# Mutating a minibinder against a DUF6916 protein

The target is a DUF6916 domain-containing protein from Xanthomonadales.

Target sequence: MFDLSQLNPEHFESLVGSELPIVDSHHAFTLKAVARLKSPSPRGEPFALTLAAPAATRGTQGLYRLQHPQLGTLEVFLVPIAPVDGQALFEAVFN

Starting binder: SNEEEYEKALEEIRELVEWGLDGYVNEILNLIKKLGLTRDQIYELISIFEKEDSSNAEWLIEQLKKRLQ

In silico complex, binder last:
């Protein structure tokens, strides 16, 4: 699996609007946004992803294995956030 | 050594918790997954996270407790 400490926002900015498949599943998250953050950070370029959940998903925090088209498998902690227009949303934070 | 790698990771984890655990779960998990943890080390990490009042800390504790079974 790809080392998350090597992630930066540029790995995702061109993917906004695209799906990130969930490994070993017929489902995918849709990447809705990349936000650059100002938190204290060991990575130097902290950022967050907003992901739209698959239909009929019950939102639970946890680890999800997502397929990145260039980096391979990412194992990422996602937290549900307030839905928008009835769409379930999750956030991943990388500080 | 394994003990030396653990102590380096522990120092980093303590700093991330001090900055605010809820914003650093992915970073904490990334440090932990690189380690072969002993039972004593698992209890030590649990004791650190138990001091935090957050659902993310509770989630981390639950994951560590599963390794003890």
């Amino acid at each position: 699996m790809f080392d998350l400490s090597q992630l930066n926002p540029e790995h995702f900015e061109s993917l906004v609007g695209s799906e990130l498949p969930i490994v070993d599943s017929h489902h995918a998250f849709t990447l809705k946004a990349v936000a650059r953050l100002k938190s204290p950070s060991p990575r130097g370029e902290p950022f967050a992803l907003t992901l739209a959940a698959p239909a009929a998903t019950r939102g639970t925090q946890g680890l999800y294995r997502l397929q990145h088209p260039q980096l391979g498998t990412l194992e990422v902690f996602l937290v549900p956030i307030a839905p928008v227009d009835g769409q379930a949303l999750f956030e991943a934070v990388f500080n | 050594s394994n003990e030396e790698e653990y102590e380096k990771a522990l120092e980093e984890i303590r700093e991330l918790v001090e900055w605010g655990l809820d914003g650093y779960v992915n970073e904490i998990l990334n440090l932990i997954k690189k380690l072969g943890l002993t039972r004593d080390q698992i209890y030590e990490l649990i004791s650190i996270f138990e001091k935090e009042d957050s659902s993310n800390a509770e989630w981390l504790i639950e994951q560590l407790k599963k390794r003890l079974q």

All structures and outcomes here are computed predictions, untested by experiment.

## L to Y at position 16, V to I at position 25

Problem: Do larger side chains in binder helices 1 and 2 help?

Solution: Predicted affinity rises, and this variant becomes the parent sequence. Position 16 still touches target P42, and position 25 target F77, while binder W19 leaves target P40. Extra bulk may improve packing, though neither mutation is tested alone.

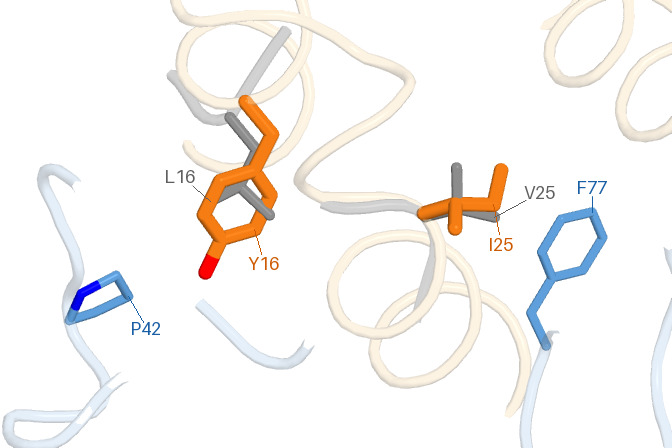
Mutations to Y16 and I25 beside target P42 and F77, with old side chains gray, new ones orange and target residues blue. The close-ups each come from a single predicted structure, whose polar contacts are dashed; the text goes by what most predictions agree on, which may be fewer bonds.

## W to T at position 59

Problem: Can a small residue replace this aromatic in helix 4?

Solution: Predicted affinity falls sharply. W59 covers target G62, L63 and F77, whereas T59 reaches only F77, probably leaving hydrophobic surface exposed.

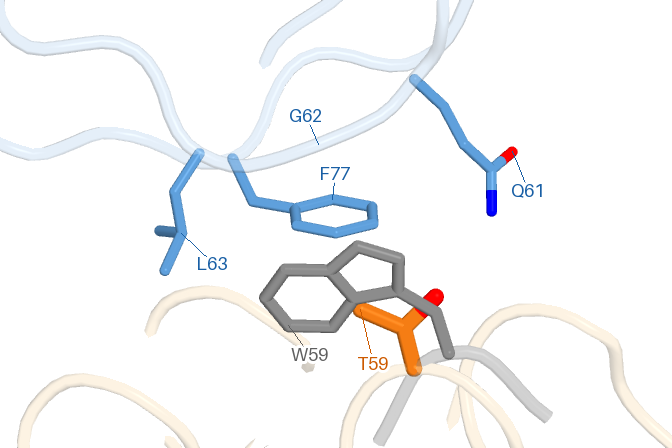
W to T at position 59, near target G62, L63 and F77.

## L to W at position 29, K to Y at position 34

Problem: How does helix 2 take added aromatics?

Solution: The variant is far inferior by the score. W29 keeps target L63 but loses F77, and Y34 gives up the salt bridge to target D3. Either loss could matter.

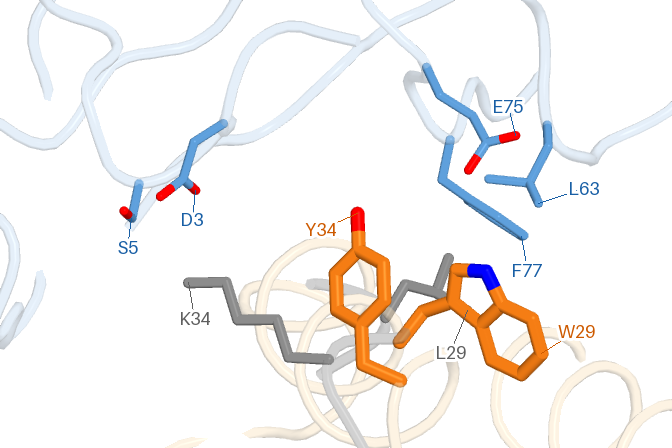
Mutations to W29 and Y34, with target D3, L63 and F77.

## Y to N at position 24, N to I at position 26

Problem: What if helix 2 loses a ring and gains a branched hydrophobe?

Solution: Predicted affinity falls steeply, and the binder cannot be placed reliably. In the parent sequence, Y24 hydrogen-bonds to the target backbone at P40, and N26 at F77 and V93. An I side chain cannot make such bonds.

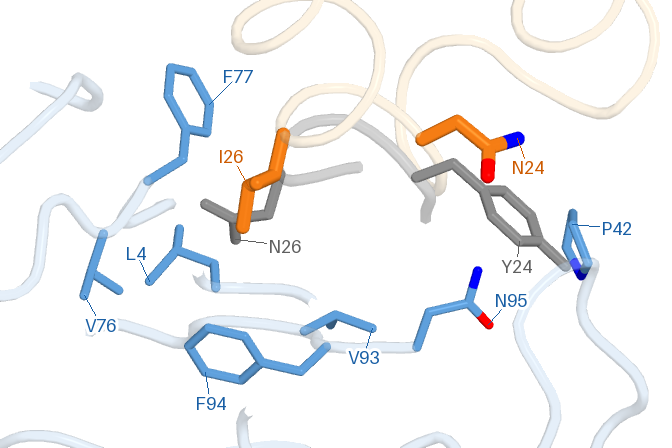
Mutations to N24 and I26, with target F77, V93 and N95.

## I to Q at position 25, E to Q at position 27

Problem: Can neutral amides replace a hydrophobe and an acid?

Solution: This variant is far inferior by the score, and its placement is uncertain. It plausibly misses both the nonpolar contact of I25 with target F77 and the salt bridge from E27 to target R43.

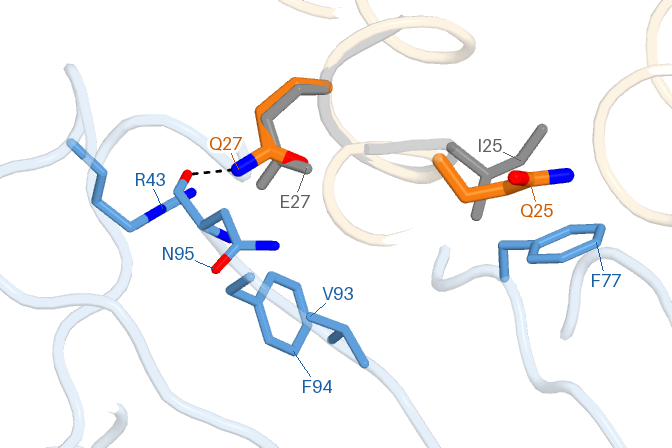
Mutations to Q25 and Q27, with target R43 and F77.

## Y to H at position 24, E to Y at position 27

Problem: What about a smaller ring at one site and a new ring nearby?

Solution: Predicted affinity falls a long way. H24 still touches target N95 but lacks the hydrogen bond to target P40. Y27 replaces the salt bridge to target R43 with a hydrogen bond and packing.

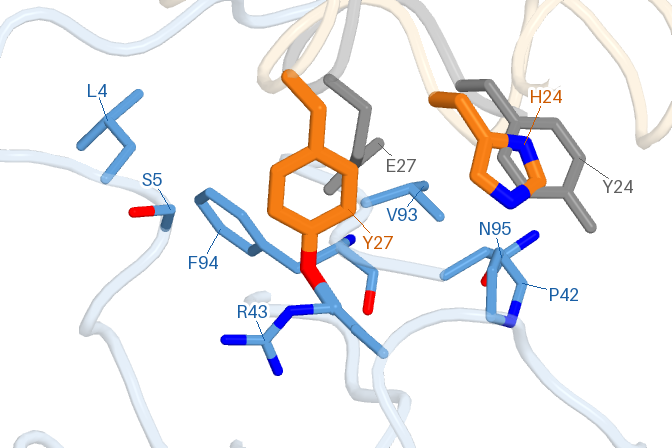
Mutations to H24 and Y27, with target R43, F94 and N95.

## I to V at position 25, L to E at position 29

Problem: Can one helix 2 hydrophobe shrink while another becomes charged?

Solution: The result is far inferior by the score. The binder shifts position, and neither residue keeps a steady contact. Burying an acid against target L63 and F77 is probably costly.

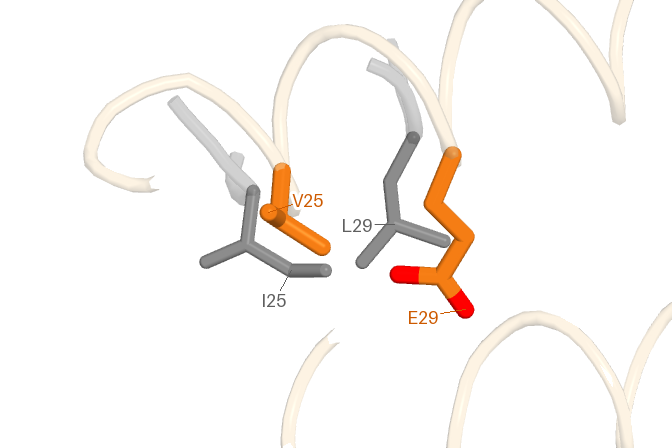
Mutations to V25 and E29, with the old binder overlaid on the new pose and no target residue close enough to draw.

## N to Y at position 30, W to Y at position 59

Problem: Does Y suit these sites in helices 2 and 4?

Solution: Predicted affinity falls heavily, with no dependable binding geometry. N30 had hydrogen-bonded to target D3, and W59 had covered target G62, L63 and F77, a patch the smaller ring may not span.

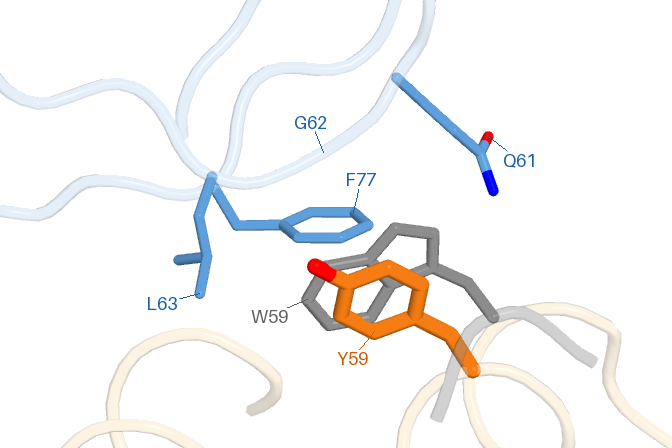
W to Y at position 59, near target G62, L63 and F77.

## E to Y at position 27, S to E at position 55

Problem: What if helix 2 loses an acid and helix 4 gains one?

Solution: Predicted affinity is about unchanged, so the parent sequence stays. Y27 rests against target S5, R43 and F94, perhaps offsetting the lost salt bridge, while E55 loses the hydrogen bonds to target Q61. Tolerance of Y27 here suggests that H24 was the earlier liability.

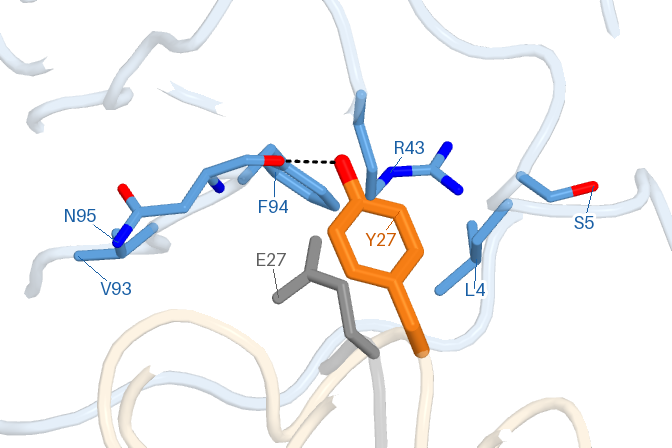
E to Y at position 27, near target S5, R43 and F94.

## K to R at position 34, S to P at position 55

Problem: Do a different base and a stiffer backbone matter?

Solution: The variant is roughly level by the score and is not kept. R34 preserves the salt bridge to target D3. P55 only grazes target Q61, suggesting that the hydrogen bonds from S55 are dispensable.

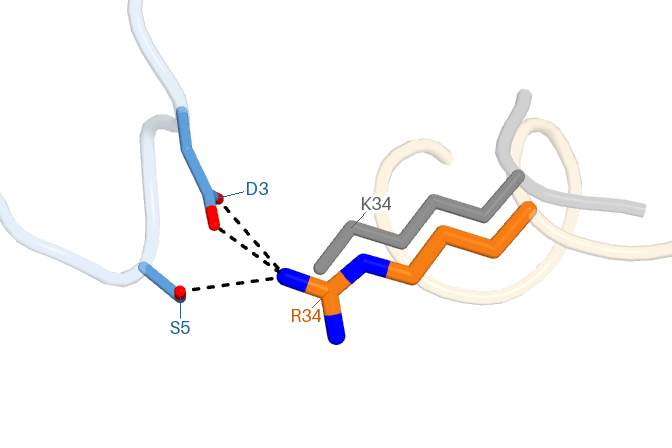
K to R at position 34, near target D3 and S5.

## N to Y at position 30

Problem: What does this helix 2 mutation do alone?

Solution: Predicted affinity rises, and Y30 joins the parent sequence. It keeps the hydrogen bond to target D3 and adds packing against target D3 and S5, apparently outweighing the loss of binder K34's salt bridge. This points to Y59 as the trouble in the earlier pairing.

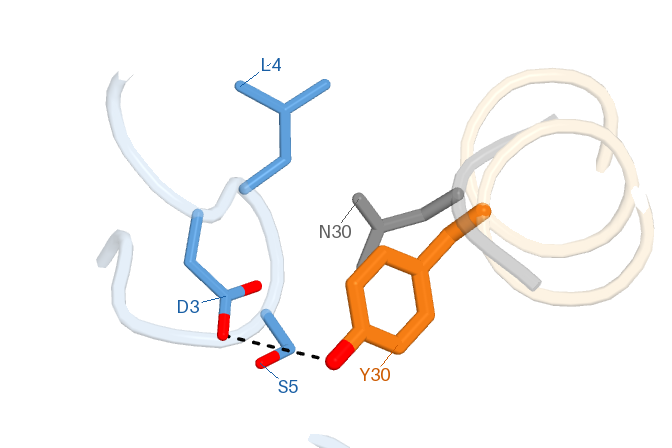
N to Y at position 30, near target D3, L4 and S5.

## N to S at position 26, L to E at position 29

Problem: Will helix 2 accept a shorter polar residue and an acid?

Solution: The variant is far inferior by the score and has no trustworthy placement. S26 may be too short to reach the target backbone as N26 does, and E29 brings charge to a hydrophobic contact.

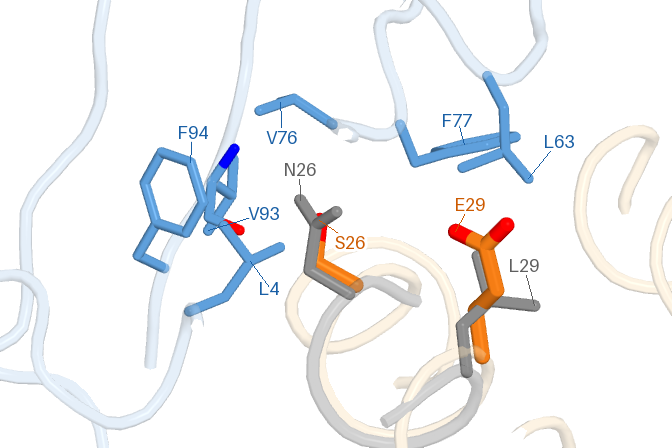
Mutations to S26 and E29, overlaid on the earlier pose near target L63, F77 and V93.

## I to Q at position 25

Problem: Can this position turn polar with its neighbors untouched?

Solution: Predicted affinity falls sharply. Q25 still meets target F77, so lost contacts do not explain it. A polar amide is presumably a poorer partner for that ring.

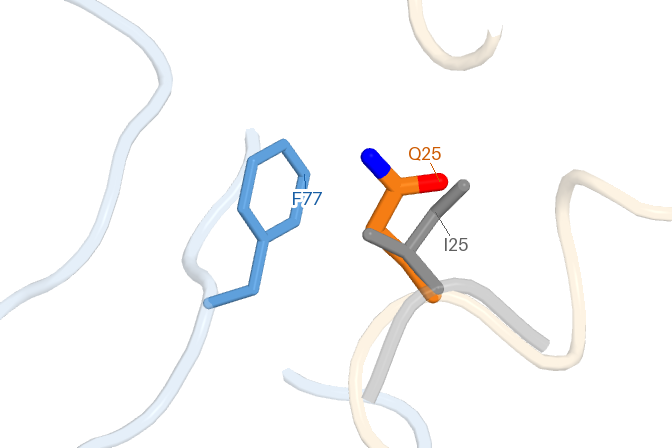
I to Q at position 25, beside target F77.

## N to A at position 26, L to Q at position 29

Problem: How do uncharged replacements fare at these sites?

Solution: They are far inferior by the score, leaving the binding mode unresolved. A26 cannot reproduce the side-chain hydrogen bonds to target F77 and V93, and Q29 probably suits target L63 and F77 less than L29 does.

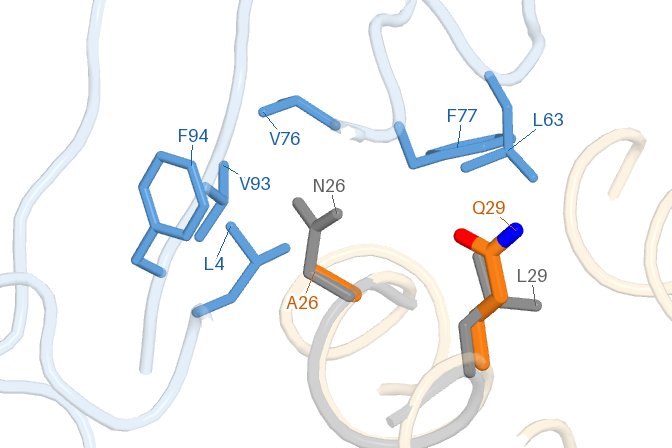
Mutations to A26 and Q29, overlaid on the earlier pose near target L63, F77 and V93.

## N to Q at position 26, E to K at position 27

Problem: What follows from a longer amide beside a reversed charge?

Solution: Predicted affinity falls steeply. Q26 retains the hydrogen bonds to the target backbone, but K27 loses the salt bridge to target R43 and packing against target F94 and N95. Repulsion from R43 is a likely cause.

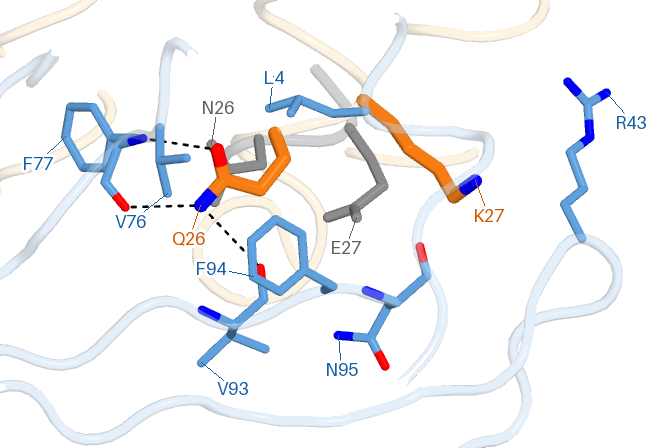
Mutations to Q26 and K27, with target R43, F77 and V93.

## N to Q at position 26, E to K at position 62

Problem: What if the charge reversal sits in helix 4 instead?

Solution: This variant is superior by the score, and both mutations enter the parent sequence. Q26 keeps the hydrogen bond to target F77 but not V93, while position 62 has no steady target contact before or after. Binder Y30 also loses its bond to target D3. The contacts do not explain the gain, and neither mutation can be credited alone.

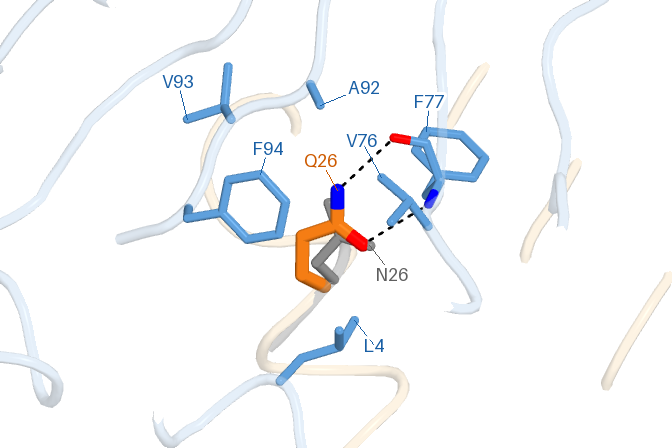
N to Q at position 26, near target F77, V93 and F94.

## Y to N at position 30, S to H at position 55

Problem: What happens when position 30 reverts and helix 4 gains a ring?

Solution: Predicted affinity falls. H55 preserves the backbone hydrogen bond to target Q61, but N30 only brushes target D3 and S5. Losing the Y30 ring against S5 is the likelier cost.

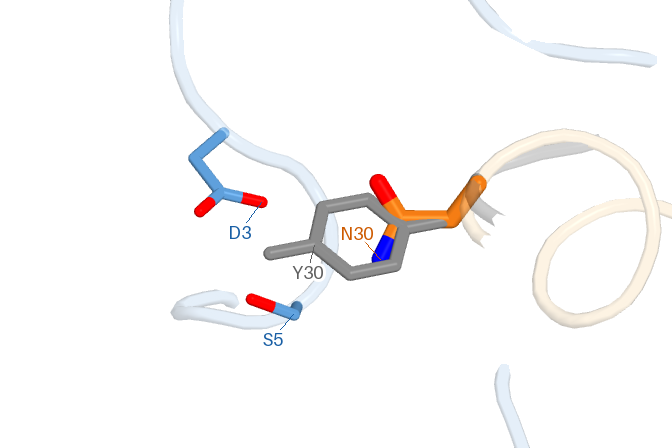
Y to N at position 30, near target D3 and S5.

## Q to L at position 26, N to F at position 56

Problem: Can hydrophobes replace the amides around target F77?

Solution: The variant is far inferior by the score, with no convincing docked arrangement. Neither new side chain can hydrogen-bond as Q26 does to the target F77 backbone or N56 to target Q61, which may explain the drop.

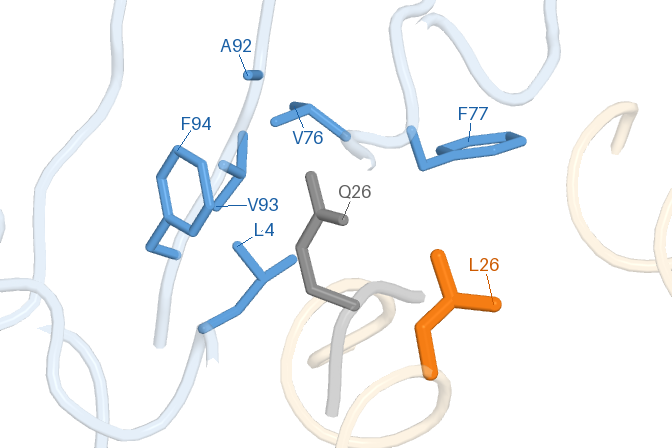
Q to L at position 26, overlaid on the earlier pose near target F77 and F94.

## The resulting binder

The best design carries Y16, I25, Q26, Y30 and K62, and is far superior to the start by the score.

Final sequence: SNEEEYEKALEEIREYVEWGLDGYIQEILYLIKKLGLTRDQIYELISIFEKEDSSNAEWLIKQLKKRLQ

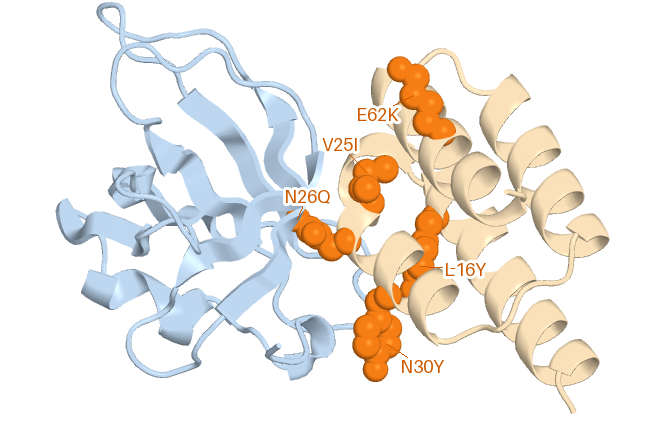
The final complex, with the target pale blue, the binder pale orange and side chains that differ from the start as orange spheres.

## What this target wants

The predictions favor hydrophobic cover around target F77, supplied by binder I25 and W59. They also favor keeping L29, although it is only ever changed alongside another residue. Within this patch, position 26 appears to need an amide, N or Q, that can hydrogen-bond to the target's strand backbone.

Along the target's loops, the predictions favor binder Y24 bonding to target P40, binder Y30 against target S5, and binder E27 facing target R43, with Y27 tolerated in one pairing. Binder positions 34 and 55 look more forgiving. The changes to avoid, by these predictions, are a polar residue at 25, a smaller one at 59, loss of the amide at 26 and positive charge at 27.